The target is a bacterial DUF465 domain-containing protein, or possibly one domain of it. The site of interest is a helical surface where leucines and alanines lie among charged and polar side chains.

Target sequence: MDDEEAEREALERQLAELRAAHRALDARIARLEAEGVVDRLELQRLKKQKLALRDRIALLERYRLPDIIA

The binder is a nanobody of 126 residues, with three binding loops called CDR1, CDR2 and CDR3.

Starting sequence: EVQLLESGGGLVQPGGSLRLSCAASGFTFSLQIMSWVRQAPGKGPEWVSGIDWLTDSTYYADSVQGRFTISRDNSKNTLYLQMNSLRAEDTAVYYCARVWAIFGGGFIFLEDSGSRGQGTLVTVSS

Structure prediction before any mutation:
Amino acid sequence: MDDEEAEREALERQLAELRAAHRALDARIARLEAEGVVDRLELQRLKKQKLALRDRIALLERYRLPDIIA
Amino acid sequence: EVQLLESGGGLVQPGGSLRLSCAASGFTFSLQIMSWVRQAPGKGPEWVSGIDWLTDSTYYADSVQGRFTISRDNSKNTLYLQMNSLRAEDTAVYYCARVWAIFGGGFIFLEDSGSRGQGTLVTVSS
Repeated sequence: MDDEEAEREALERQLAELRAAHRALDARIARLEAEGVVDRLELQRLKKQKLALRDRIALLERYRLPDIIA
Repeated sequence: EVQLLESGGGLVQPGGSLRLSCAASGFTFSLQIMSWVRQAPGKGPEWVSGIDWLTDSTYYADSVQGRFTISRDNSKNTLYLQMNSLRAEDTAVYYCARVWAIFGGGFIFLEDSGSRGQGTLVTVSS
């Protein structure tokens, strides 16, 4: 496997992990909101983490496909 | 299986220096945001420093800025922390960790307690 292909496969694996982490965090936030439980600072912290994961995913997606227009 | 193995700790006098190492395996080290975290006796974990492979950026807690330097060698799958001008309050067990993302003043760590090493103890004492 050449170095470029190995890098792409590792990046796709990392993206899959990040997407799974984002889904898990989203589900955790939704559960906490539905229960009406309580530590509003903790909930805010989790929402900021969710945004950071989304931003990281988007950044890696652009890196993976930096210029396909040609 | 992910493995992280910290080393290089020891007993040092205030003002001294140490270099910590973290040998990594089981993941693509060159494509991972890495960080150092420390835990002083009887205290919770404190983030120390991070390095982002994508932006080539390094990040430091205010308490260590200017004294510590994070670096890595992808050919050896090894993360480093050069610690200079050590103080008594730097006494802690130091761990390396993988993080998902860095955001203003914070990190999102990969949660994998089975992959954490035992850490390496740094004691700063006269």

Residues are numbered sequentially along each chain, not by an antibody scheme. Every structure and binding verdict here is a computed prediction, not a measurement. Each round makes one replacement in the parent sequence, meaning the best design so far.

## Round 1: I108Y

What happens when CDR3's Ile108 becomes a larger, aromatic tyrosine? The starting design has no reliable placement on the target, so the isoleucine's contacts are unknown.

Result: The replacement is predicted to diminish binding and is dropped. This variant cannot be placed reliably either, so contacts offer no explanation.

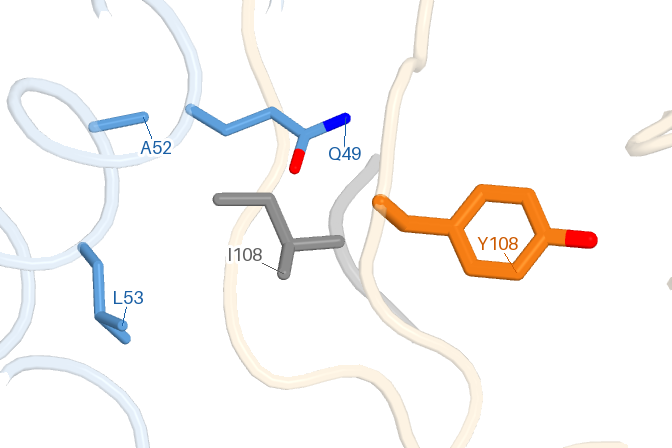
I108Y near target Gln49, Ala52 and Leu53, with the old side chain gray, the new one orange and target residues blue. Throughout, dashed lines are the polar contacts of just the one model drawn; some don't hold up in repeat predictions, and the text doesn't count them.

## Round 2: D52R

Asp52 in CDR2 likewise has no assignable partners. What does reversing its charge with arginine do?

Result: Affinity is expected to fall, so aspartate stays. The binding geometry remains uncertain, leaving the cause open.

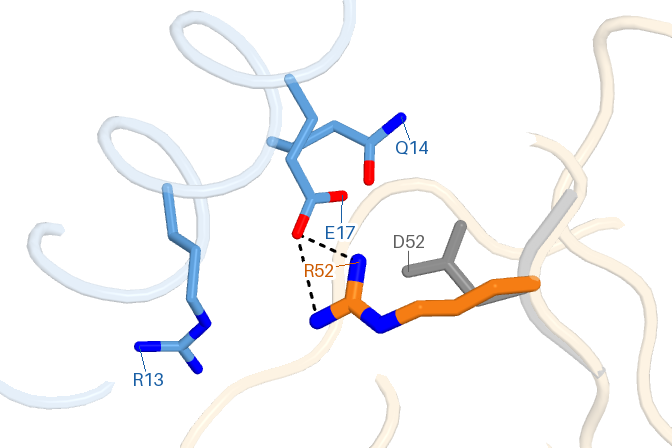
D52R with target Arg13, Gln14 and Glu17, the old binder laid onto the new pose.

## Round 3: L31W

Leu31 sits in CDR1, its contacts also unresolved. How does a bulky tryptophan fare there?

Result: L31W is predicted to boost binding and joins the parent sequence. The nanobody now takes a well-defined position. Trp31 rests against target Ala10, Leu11, Gln14, Leu60 and Tyr63 and hydrogen-bonds to the backbone of target Glu7, while its own backbone bonds to target Arg56. The broad ring probably anchors the loop by engaging both helical stretches at once.

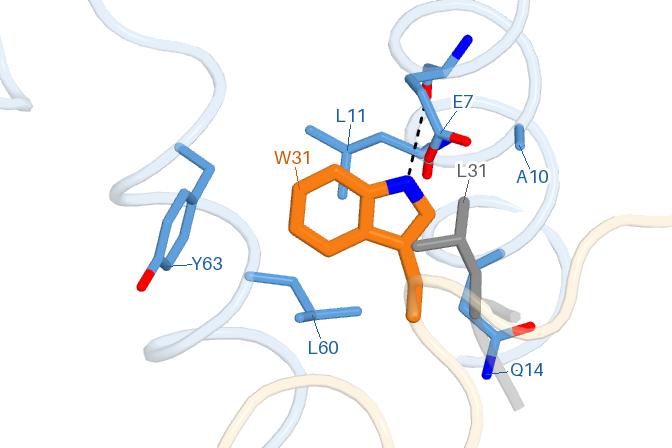
L31W among target Glu7, Ala10, Leu11, Gln14, Leu60 and Tyr63.

## Round 4: W31F

Binder Trp31 combines that broad packing with a hydrogen bond to the target's Glu7 backbone. How does phenylalanine, another aromatic residue, compare?

Result: It is expected to reduce affinity, and tryptophan is retained. The model no longer settles on a placement. Phenylalanine is smaller and lacks the ring NH, so it may give up both packing and the hydrogen bond.

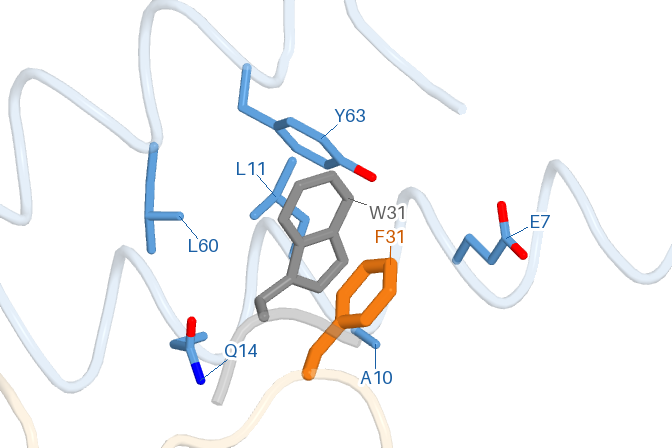
W31F among target Glu7, Ala10, Leu11, Gln14, Leu60 and Tyr63.

## Round 5: F109E

Phe109 in CDR3 lies against target Gln49. What if a negatively charged glutamate takes its place?

Result: Predicted binding is about the same, and the parent sequence stands. Glu109 makes no lasting contact with the target, which suggests that the ring contributes little.

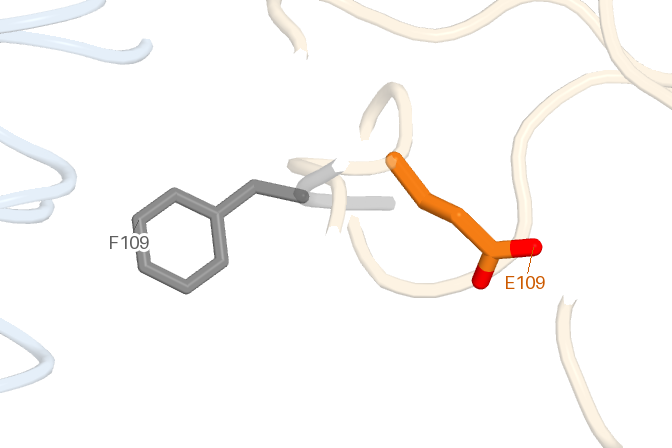
F109E, the old binder laid onto the new pose, with no target residue close enough to draw.

## Round 6: W100V

CDR3's Trp100 covers a nonpolar patch formed by target Leu18, Ala21 and Leu53. How does the much smaller valine do?

Result: This replacement is predicted to diminish binding and is set aside. The complex becomes uncertain, perhaps because valine, short and branched close to the backbone, cannot reach the patch.

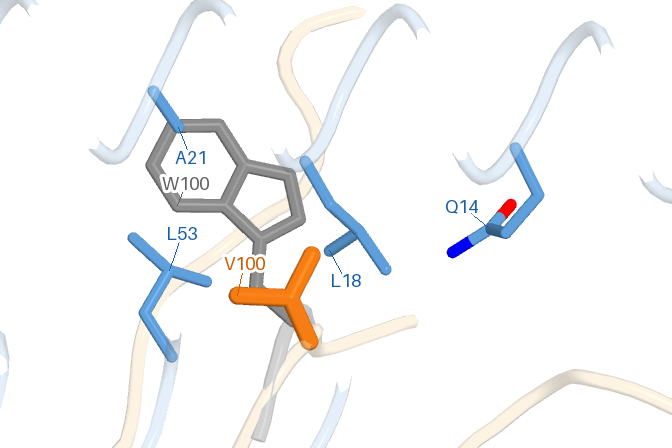
W100V beside target Gln14, Leu18, Ala21 and Leu53.

## Round 7: E111H

Glu111 in CDR3 has no consistent partner on the target. Does exchanging it for histidine matter?

Result: Expected affinity hardly moves, so glutamate remains. His111 only grazes target Glu17, apparently too lightly to make a difference.

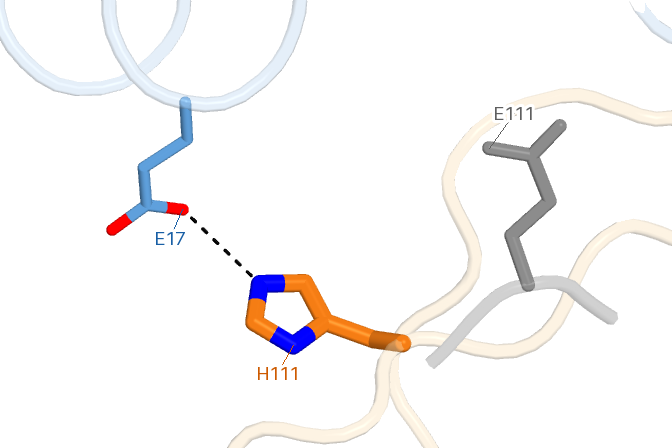
E111H near target Glu17, the old binder laid onto the new pose.

## Round 8: S30H

Ser30 in CDR1 hydrogen-bonds to target Glu7. What does the larger histidine do here?

Result: Binding is predicted to hold level, and the replacement is not adopted. His30 keeps the hydrogen bond and also leans against target Glu7. Either side chain seems able to serve this acidic partner, with little gained from the extra contact.

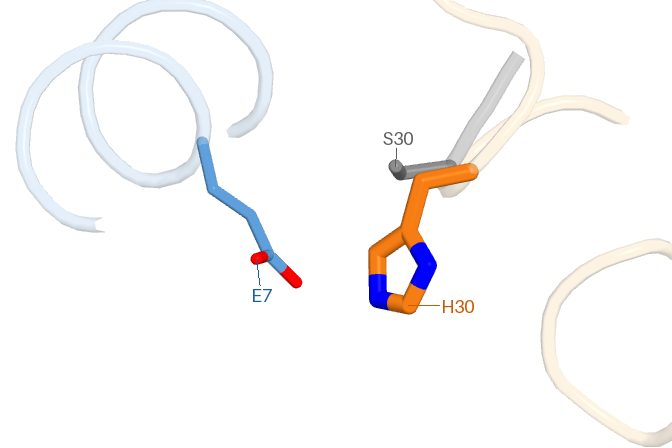
S30H beside target Glu7.

## Round 9: T28V

CDR1's Thr28 just brushes target Glu7 and Ala10. What follows when valine swaps its hydroxyl for a methyl group?

Result: No real change in affinity is expected, and threonine stays. Val28 sits more snugly against target Ala10, but this small contact probably lies too near the rim to count.

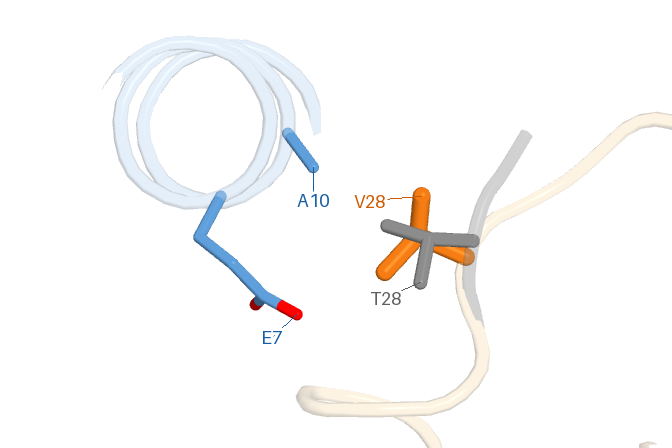
T28V near target Glu7 and Ala10.

## Round 10: W31Y

Binder Trp31 spans target Ala10, Leu11, Gln14, Leu60 and Tyr63 and bonds to the target's Glu7 backbone. How does tyrosine, a ring with a hydroxyl, compare?

Result: Tyrosine is expected to reduce affinity, so Trp31 stays. As with phenylalanine, no dependable placement emerges. A ring and a hydrogen-bond donor seem insufficient without tryptophan's size and geometry.

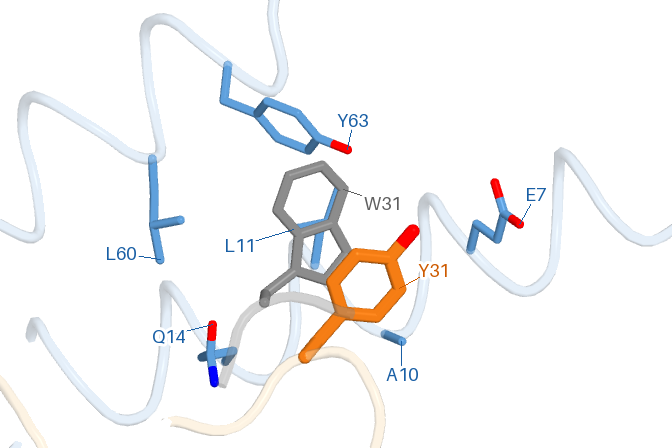
W31Y among target Glu7, Ala10, Leu11, Gln14, Leu60 and Tyr63.

## Round 11: W100L

Binder Trp100 still rests on target Leu18, Ala21 and Leu53. What happens with leucine in its place?

Result: W100L is expected to enhance affinity and is carried forward. Leu100 nestles against target Leu18 and Leu53, giving up the Ala21 contact. One carbon longer than valine, leucine may reach the patch while fitting more easily than tryptophan. Fit appears to matter more than bulk here.

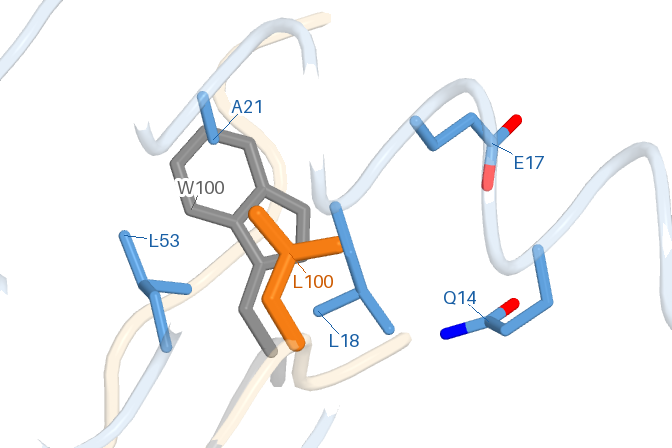
W100L with target Gln14, Glu17, Leu18, Ala21 and Leu53.

## Round 12: F103E

Phe103 in CDR3 lies along target Arg45 and Gln49. How does glutamate fare beside this positively charged stretch?

Result: Predicted binding is essentially unchanged, and phenylalanine is kept. Glu103 meets target Lys48 instead, without forming a salt bridge. One modest surface contact probably substitutes for another.

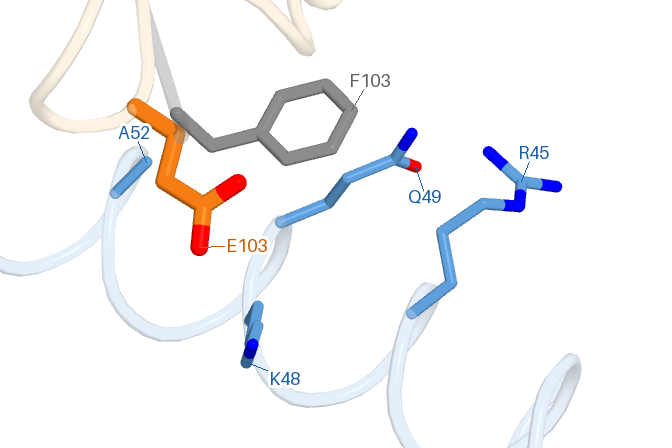
F103E near target Arg45, Lys48, Gln49 and Ala52.

## Round 13: T28I

In the current parent sequence, Thr28 makes only glancing contact with target Ala10. What does the longer, nonpolar isoleucine change?

Result: Affinity is expected to stay about level, so the parent sequence is unaltered. Ile28 reaches target Ala6. As with valine, added nonpolar contact at this edge seems to bring little.

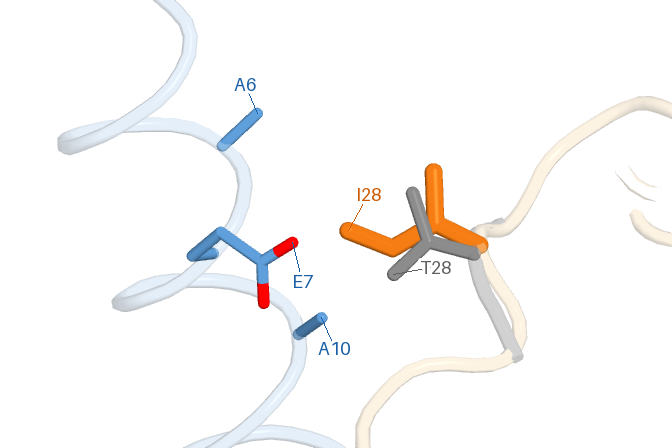
T28I near target Ala6, Glu7 and Ala10.

## Round 14: L54P

Leu54 in CDR2 presses against target Leu59 and Tyr63. What is the effect of proline here?

Result: L54P is predicted to diminish binding sharply and is discarded. The nanobody loses its well-defined position. Proline lacks leucine's reach and restricts the backbone, so it may both remove the packing and distort the loop.

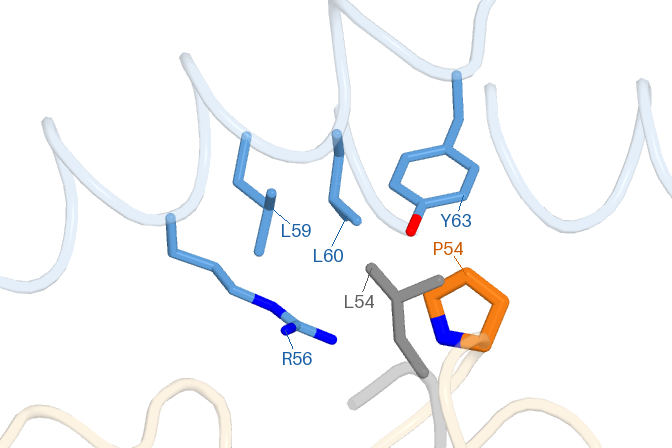
L54P beside target Arg56, Leu59, Leu60 and Tyr63.

## Round 15: L54R

What if binder Leu54, still against target Leu59 and Tyr63, becomes a long, positively charged arginine?

Result: The replacement is expected to reduce affinity, and leucine remains. Arg54 keeps contact with target Tyr63 and forms a salt bridge with target Glu7, but leaves Leu59. Elsewhere, binder Phe103 gains contact with target Ala52, while binder Ile108 loses target Leu53. The new charge pair apparently cannot repay the lost nonpolar packing.

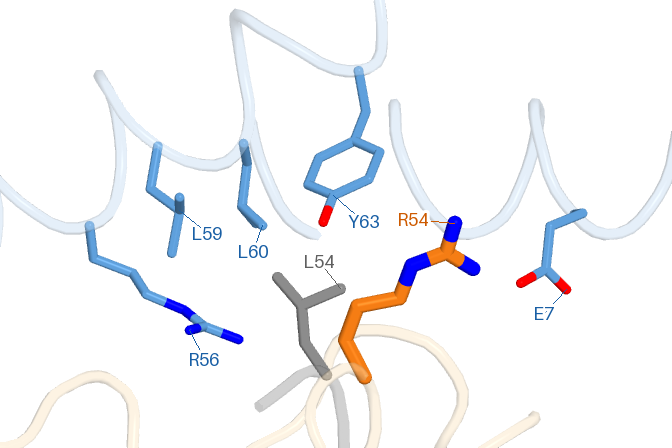
L54R with target Glu7, Arg56, Leu59, Leu60 and Tyr63.

## Round 16: L110P

Leu110 in CDR3 only skims target Glu17. How does proline fare at this position?

Result: L110P is predicted to boost binding and enters the parent sequence. Pro110 touches target Glu17 just as lightly, and binder Leu100 loses its contact with target Leu53, so the contacts do not explain the gain. Proline might stiffen CDR3 in a useful shape.

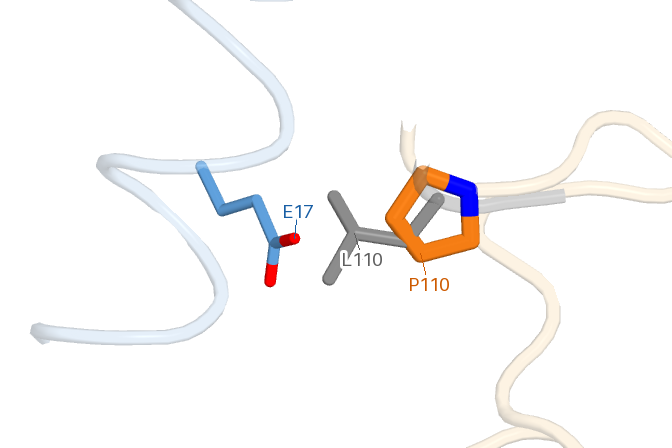
L110P near target Glu17.

## What this target wants

The best design overall carries L31W, W100L and L110P. It is predicted to bind far better than the start, with a confidently modeled interface.

Final sequence: EVQLLESGGGLVQPGGSLRLSCAASGFTFSWQIMSWVRQAPGKGPEWVSGIDWLTDSTYYADSVQGRFTISRDNSKNTLYLQMNSLRAEDTAVYYCARVLAIFGGGFIFPEDSGSRGQGTLVTVSS

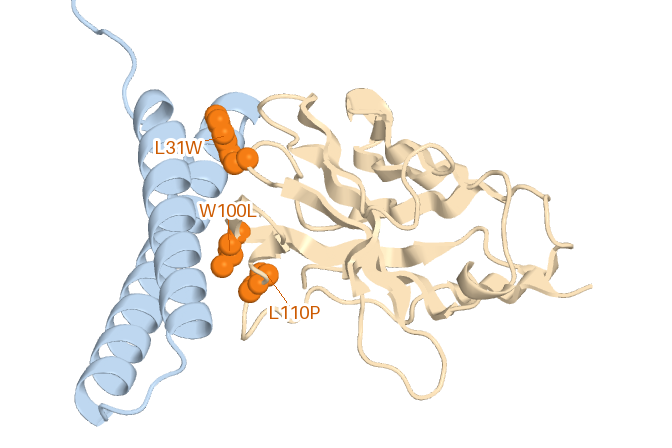
The final complex, with the target pale blue, the binder pale orange and the side chains changed by L31W, W100L and L110P as orange spheres.

The predictions favor tryptophan at binder position 31, where it joins broad packing across the helices with hydrogen bonds to target Glu7 and Arg56. They also favor leucine at 54, against target Leu59 and Tyr63, and leucine at 100, which ends up against target Glu17 and Leu18. Proline is preferred to leucine at 110, possibly for loop shape.

Polar contacts surround these anchors. Binder Asp52 and Arg98 form salt bridges with target Arg56 and Glu17, respectively, while binder Ser30 and Gln32 hydrogen-bond to target Glu7 and Gln14. Binder Ile33, Ala101, Phe103 and Ile108 add packing. Positions 32, 33, 98 and 101 are never varied, so their importance is untested.

In the binder, the predictions argue against smaller rings or leucine at 31, valine at 100, tyrosine at 108, arginine at 52 or 54, and especially proline at 54. Positions 28, 30, 103, 109 and 111 tolerate the replacements tried, with little expected effect on affinity.